Designing an antibody against the Enterobacteriaceae derepression protein

The target is the derepression protein from Enterobacteriaceae: MANRKQRQRRAQADRIHTQTEINRRLHRAHSLALFLPSDLHRLPYGPMPLWLPSVLDYIADDIGDIQRLLNQPAHTR

The starting binder is an antibody Fv with heavy and light variable domains: VH: EVQLQQSGTVLARPGTSVKMSCKASGYTFTDHRIHWVKQRPGQGLEWIGSIKPENGFTNYKQKFKGKAKLTAVTSASTAYMEVNSLTNEDSAVYYCTRRYRSGYFDYWGQGTLVTVSA VL: DIQMTQTTSSLSASLGDRVTIGCRASQDVFDELNWYQQKPDGAVRLLIYYASYLASGVPSRFSGSGSGTHFSLTISNLEQEDIGTYFCHQVFSFLFTFGSGTKLEIK

Computed backbone of the complex, before any changes:
């Protein structure tokens, strides 16, 4: 009886932690992507800005990490 | 037991190049970026750039574009930085550090001291 | 670029003191702010991530607070091993700017 209740509390804590990690990465990726069209519109005509590949690369990292967290098996049950 | 072991001190002449190494152990090398940071004597930390070992993609701070070249050899779990056309302004300690995907530098190498003198 | 300002470049305090080191961002970085310690021998370690989370193996006398543009690192009950330089570091933008550092000496 006590071991089941402890496992249930740990499982809920793990889900909350995972959701918090997902939301943090979503927030960052969304914030970076939200300002891109505006920033690109203000750029002069010419070669691609040096910072643009970096921003896209970091957004891809956040999305990849979210996918890993969503597919992660439960740690404690 | 994540470790980043950097190559030893370099004494170099102006106008030459130096290539330093950062060997990673204790984790899957292709899972995390390696970043490079410069510190001149008595000064703060300055970000140089990063490399994604999975595909070799690099990002540079503008002032280091063309000055520093970042590479990685995944079979050796080793990242490299080459600094060309050395001047006295390049005398510094150079750190490699791992960025955990959530955005912080969780493990640092011990630093490589580069001294450029005529 | 986001500028990170640590207005105090050097700080001297006694053992057992409570010390607070500040850091200001030129624009909103939310909670994407980390703190690093550099020991006198040059070794660097992560202390605090996402403004307030204690890194593994860091003593609980270290704490971080703040959000947006104003952040603090607090060391309660200062110990001899806390000598070093403390850097804030924003990771919201892709340029990863550091503060200029605050050197802590114990007297």
């Amino acid at each position: 009886m006590a071991n089941r209740k402890q496992r249930q509390r740990r499982a809920q804590a793990d889900r909350i932690h995972t959701q918090t990690e997902i939301n943090r990465r979503l927030h960052r990726a969304h914030s970076l992507a939200l300002f891109l069209p505006s920033d690109l519109h203000r750029l002069p005509y010419g070669p691609m800005p040096l910072w643009l590949p970096s921003v896209l690369d970091y957004i891809a990292d956040d999305i990849g990490d979210i996918q890993r967290l969503l597919n992660q098996p439960a740690h404690t049950r | 037991e994540v470790q980043l072991q950097q190559s030893g001190t370099v004494l170099a002449r102006p106008g030459t190049s130096v290539k330093m190494s950062c060997k990673a152990s204790g984790y899957t090398f292709t899972d995390h970026r390696i970043h490079w940071v410069k510190q001149r004597p008595g000064q703060g930390l300055e970000w140089i750039g990063s490399i994604k070992p999975e595909n070799g993609f690099t990002n540079y701070k503008q002032k280091f574009k063309g000055k520093a070249k970042l590479t990685a050899v995944t079979s050796a779990s080793t990242a490299y930085m080459e600094v060309n056309s050395l001047t006295n302004e390049d005398s510094a300690v150079y750190y490699c550090t791992r960025r955990y995907r959530s955005g912080y530098f969780d493990y640092w190498g011990q630093g490589t001291l580069v001294t450029v003198s005529a | 670029d986001i500028q990170m300002t640590q207005t105090t470049s050097s700080l001297s305090a006694s053992l057992g003191d409570r010390v607070t080191i500040g850091c200001r961002a030129s624009q909103d970085v939310f909670d994407e702010l980390n703190w690093y310690q550099q020991k006198p021998d040059g070794a660097v370690r992560l202390l605090i991530y996402y403004a307030s989370y204690l890194a593994s193996g860091v003593p609980s006398r270290f704490s971080g607070s703040g959000s947006g543009t104003h952040f603090s690192l607090t060391i309660s009950n200062l110990e001899q091993e806390d000598i070093g330089t403390y850097f804030c570091h924003q990771v919201f933008s892709f340029l990863f700017t550091f503060g200029s550092g605050t050197k802590l000496e114990i007297k």

The site is almost entirely helical. One stretch of the target runs from H17 to F35 and carries a basic cluster, R24, R25 and R28, followed by hydrophobic L32 and F35. Another runs from L50 to R68, with W51, V55 and Y58 ahead of acidic D61, D62 and D65.

Antibody residues are always marked heavy or light, and numbering is sequential along each chain. Each mutant is compared with the parent, the best design so far. The structures and binding effects described here may be plausible, but all are computed and none is measured.

1. Light D31->N + light F94->T leaves predicted binding about the same. Neither the starting antibody nor this mutant, altered in CDR-L1 and CDR-L3, can be placed reliably on the target. With no contacts to compare, the result says little about either position, and the starting design remains the parent.

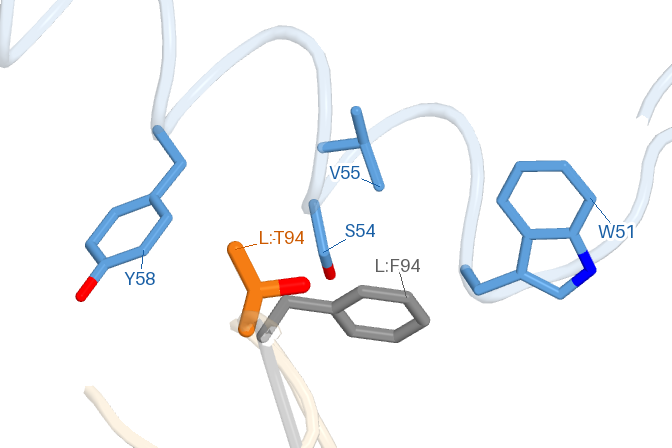
Light F94->T is shown with target W51, S54, V55 and Y58, with the old side chain in gray, the new one in orange and target residues in blue. The close-ups each come from a single predicted structure, whose polar contacts are dashed; a bond that most other predictions lack is treated as absent in the text.

2. Heavy R33->Q + light V91->D is predicted to boost binding greatly. The antibody now takes up a well-defined position. Heavy Q33 in CDR-H1 hydrogen-bonds to target D61, while light D91 in CDR-L3 forms a salt bridge with target R28 and backbone hydrogen bonds with R28 and Y58. A carboxylate plausibly suits the arginine far better than valine does, though the share of each substitution is unknown. Both go into the new parent.

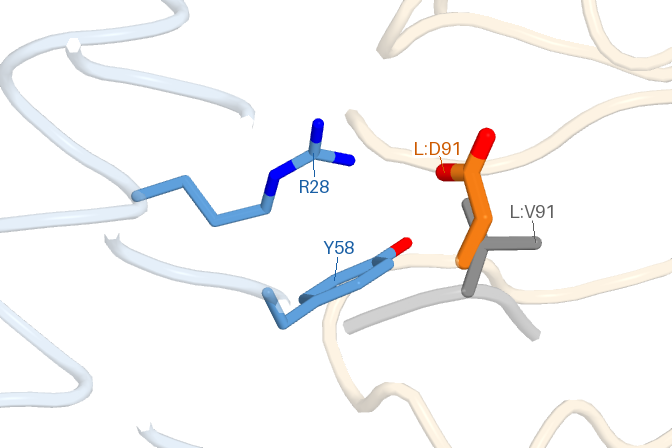
Light V91->D is shown with target R28 and Y58.

3. With heavy S102->E + light E32->Q, the modelled interaction gets much weaker. In the parent, heavy S102 in CDR-H3 rests against target D65, hydrogen-bonds to it and makes a backbone hydrogen bond with R28. Light E32 in CDR-L1 forms salt bridges with target R25 and R28. The mutant has no dependable binding geometry and is dropped. Putting an acid beside D65 and removing one from the arginine cluster could each be costly.

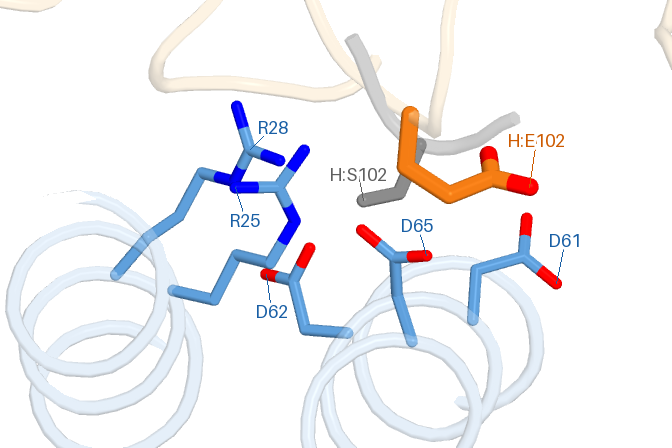
Heavy S102->E appears among target R25, R28, D61, D62 and D65.

4. Light Y50->W + light F94->Y is predicted to improve binding. In CDR-L2, light Y50 hydrogen-bonds to target E21 and R25; the tryptophan gives up those bonds and lies across H17, T20, E21 and R24. Nearby, light Y49 gains a hydrogen bond to target H17, and light Y53 shifts from R24 to H17. In CDR-L3, light Y94 keeps the phenylalanine's contacts with target S54, V55 and Y58 but loses W51. The broad indole ring may cover the helix better, although neither substitution is tested alone. This mutant becomes the parent.

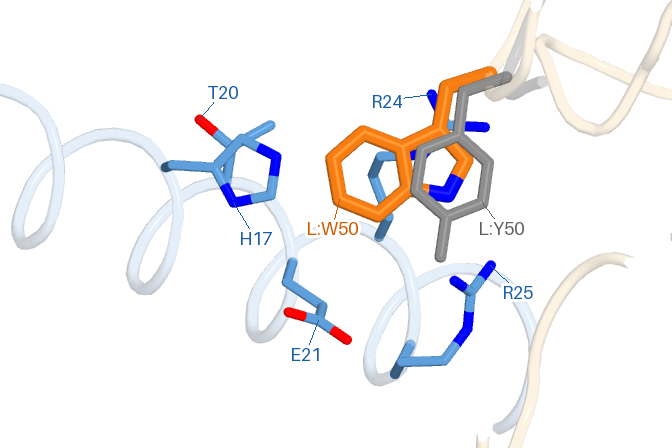
Light Y50->W is drawn beside target H17, T20, E21, R24 and R25.

5. Heavy Y100->N + light F92->Y is predicted to impair binding severely. Heavy Y100 in CDR-H3 only grazes target E21 and R68, and the asparagine finds no lasting partner. Light F92 in CDR-L3 lies against target R28, S31, L32 and F35, and the tyrosine loses F35. Other CDR-H3 contacts rearrange, with heavy S102 leaving target D65 for R25 and heavy R99 pairing with D65. The added hydroxyl may suit the hydrophobic patch poorly, or heavy Y100 may help shape its loop. The parent stays.

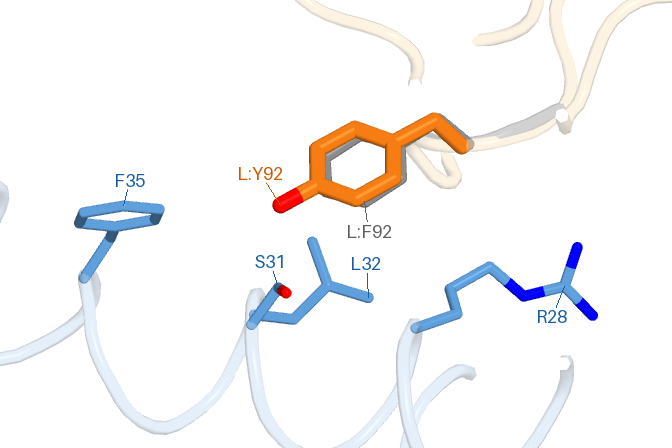
Light F92->Y is shown with target R28, S31, L32 and F35.

6. The modelled interaction also gets far weaker with heavy Y100->S + light Y94->R. The antibody no longer docks convincingly, so neither substitution is kept. Arginine puts a flexible, charged side chain where a ring sits against target S54, V55 and Y58, probably a poor exchange. This is also another large loss involving heavy Y100, which could matter more than its marginal contacts suggest.

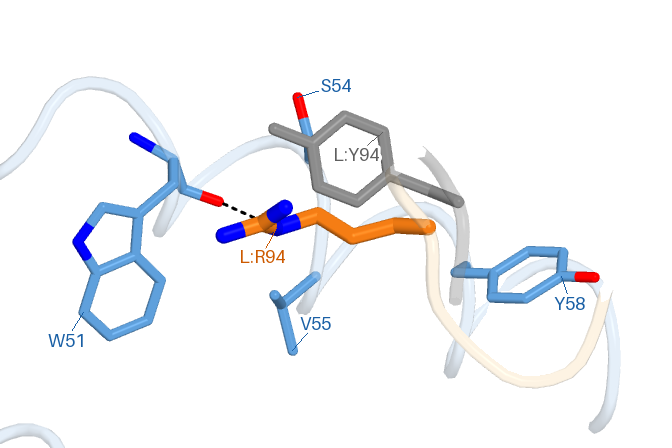
Light Y94->R appears with target W51, S54, V55 and Y58.

7. Light D31->G, on its own, is predicted to boost binding. The aspartate lies against target R24 and forms a salt bridge with it, whereas the glycine makes a backbone hydrogen bond to the same residue. Neighbouring light E32 also loses its packing against target R28. These contacts alone do not explain a gain, but glycine may let CDR-L1 meet the helix with less strain. The substitution joins the parent.

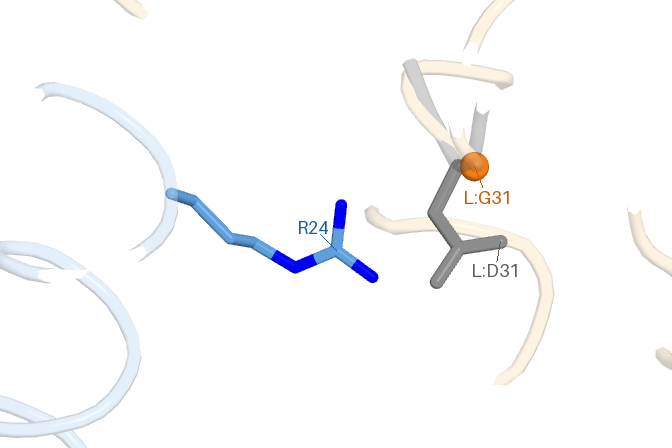
Light D31->G is drawn next to target R24.

8. Heavy R99->V makes little difference to predicted binding. This CDR-H3 arginine touches and hydrogen-bonds to target Y58, but it also sits near the like charge of R28. Valine makes no persistent contact. Meanwhile, heavy Y100 and heavy R101 gain interactions with target E21, and heavy S102 loses its packing against D65. The losses seem to be offset by new contacts and relief of repulsion, and the parent keeps its arginine.

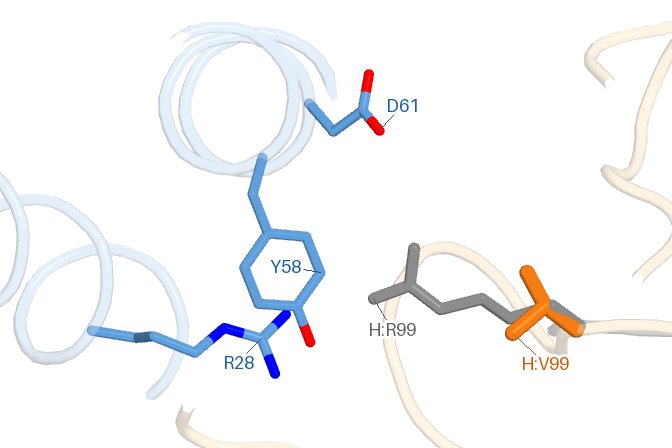
Heavy R99->V is shown with target R28, Y58 and D61.

9. Heavy N59->V + heavy S102->E is predicted to diminish binding sharply. Heavy N59 in CDR-H2 contacts target S54 and hydrogen-bonds to it, something a valine side chain cannot do. The mutant has no reliable placement and is set aside. Both mutants carrying heavy E102 end this way, which suggests that glutamate is unwelcome near target D65, although each has a second substitution that could contribute.

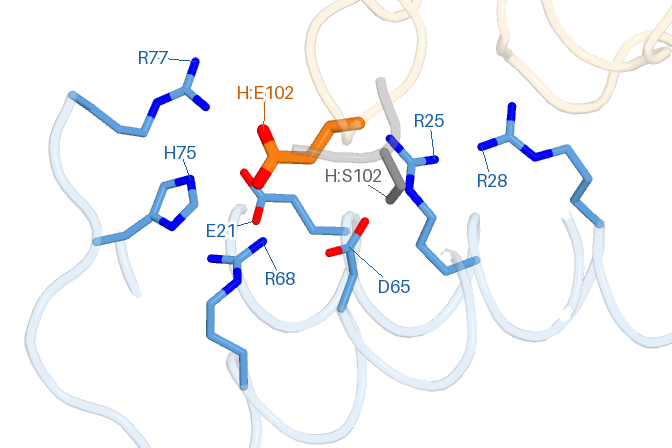
Heavy S102->E appears with target residues including R25, R28, D65 and R68.

10. The modelled interaction is essentially unchanged by light Y53->L. The tyrosine in CDR-L2 rests on target H17, while leucine only brushes it. That contact appears to be worth little, perhaps because light Y49 and light W50 also engage the histidine. The parent is retained.

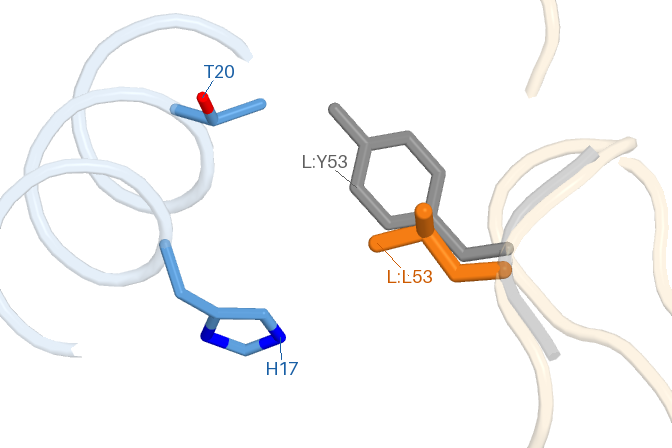
Light Y53->L is drawn with target H17 and T20.

11. With heavy R101->W + light F30->L, predicted binding holds about level. Heavy R101 in CDR-H3 lies against target D65 and R68, close to the latter's positive charge. Tryptophan keeps the R68 contact without the repulsion but loses D65. In CDR-L1, leucine takes over the phenylalanine's contact with target H27, and light E32 regains its packing against R28. These look like even trades, and neither is carried forward.

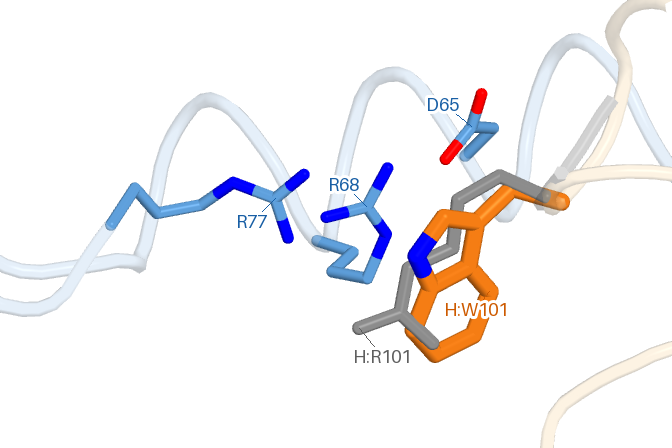
Heavy R101->W is shown beside target D65, R68 and R77.

12. Light F30->G is predicted to impair binding. Glycine has no side chain to cover target H27, and light E32 loses a salt bridge with R24. New contacts from heavy R101 to target E21 and from heavy S102 to D61 and D62 evidently do not compensate, so the parent stands. Together with the leucine in the previous mutant, this suggests that light position 30 needs hydrophobic bulk, though not necessarily a ring.

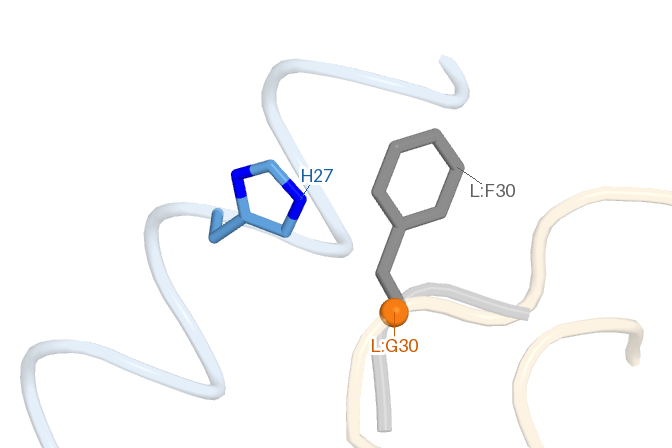
Light F30->G appears next to target H27.

13. Heavy R101->N + heavy S102->R makes the modelled interaction much weaker. Heavy N101 still touches target D65 but no longer reaches R68. Heavy R102 keeps the backbone hydrogen bond with target R28 and leans on R25, giving up the serine's hold on D65. A long, positive side chain beside the basic cluster is a plausible cause, though the loss at R68 may contribute. The mutant is discarded.

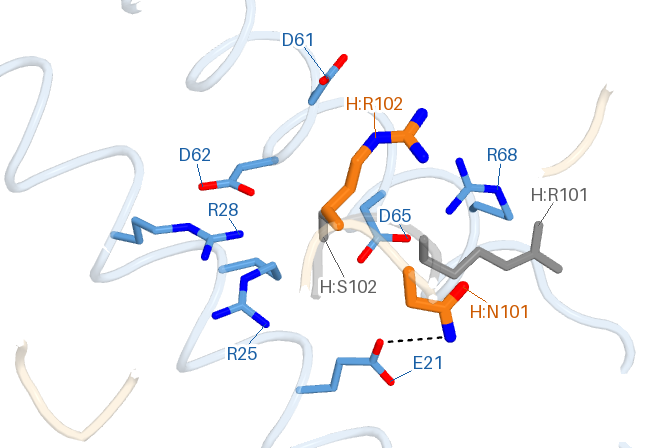
Heavy R101->N + heavy S102->R is shown with target residues including R25, R28, D65 and R68.

14. Heavy Q33->E + light D91->I is predicted to diminish binding drastically. The complex loses its defined arrangement, and the parent stays. Isoleucine cannot replace the aspartate's salt bridge to target R28, and glutamate brings a negative charge to where glutamine hydrogen-bonds with D61. These are the positions changed in mutant 2, so the pair again looks important, with their separate roles unresolved.

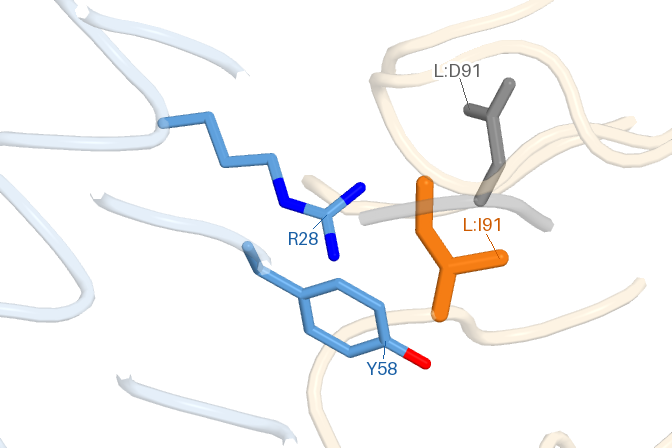
Light D91->I is drawn with target R28 and Y58.

15. The modelled interaction gets weaker with light Y53->Q + light F92->R. Light Q53 lets go of target H17. Light R92 only skims target H27, R28, S31 and Y58, losing the phenylalanine's contacts with L32 and F35. Since loosening the H17 contact costs little in mutant 10, the lost hydrophobic packing is the likelier cause. Neither substitution is kept.

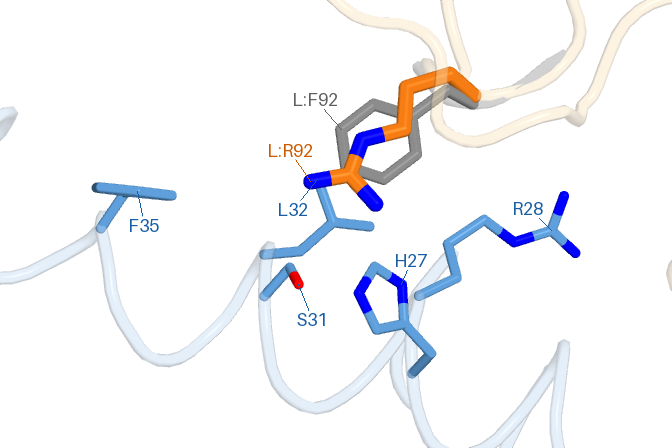
Light F92->R appears with target H27, R28, S31, L32 and F35.

The best design overall is mutant 7, which carries heavy R33->Q + light D31->G + light Y50->W + light V91->D + light F94->Y. Its interface is modelled with confidence, and it is predicted to bind far better than the starting antibody.

Its sequence is: VH: EVQLQQSGTVLARPGTSVKMSCKASGYTFTDHQIHWVKQRPGQGLEWIGSIKPENGFTNYKQKFKGKAKLTAVTSASTAYMEVNSLTNEDSAVYYCTRRYRSGYFDYWGQGTLVTVSA VL: DIQMTQTTSSLSASLGDRVTIGCRASQDVFGELNWYQQKPDGAVRLLIYWASYLASGVPSRFSGSGSGTHFSLTISNLEQEDIGTYFCHQDFSYLFTFGSGTKLEIK

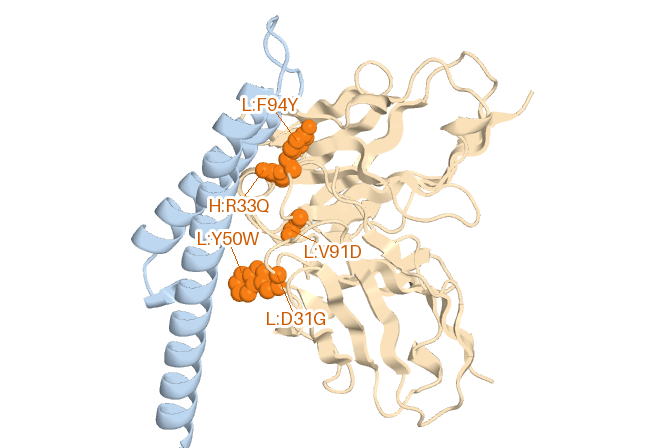
The whole final complex is shown with the target in pale blue, the antibody in pale orange and the side chains that differ from the start as orange spheres.

What does this target want from a binder? The predictions favor acids facing its basic cluster, with light D91 at target R28 and light E32 at R24, R25 and R28. Along the acidic stretch they favor neutral hydrogen-bonding side chains: heavy Q33 at target D61 and small heavy S102 at D65. Heavy K52 adds salt bridges to target D57 and D61, though it is never varied, and heavy N59 hydrogen-bonds to S54.

Around these polar contacts, the models favor aromatic or hydrophobic cover. Light W50 spans target H17 to R24, light F92 meets L32 and F35, light Y94 meets V55 and Y58, and phenylalanine or leucine at light position 30 covers H27. Glycine is preferred to aspartate at light position 31, while light position 53 and heavy positions 99 and 101 tolerate some change.

The predictions argue against acids facing target D61 or D65, long charged residues at heavy position 102, arginine on the hydrophobic patches, and removal of the paired light-chain acids or the bulk at light position 30. Replacing heavy Y100 with a small polar residue also looks risky. Most of these preferences come from double substitutions, so the clearest single-position lessons are those at light positions 30, 31 and 53 and heavy position 99.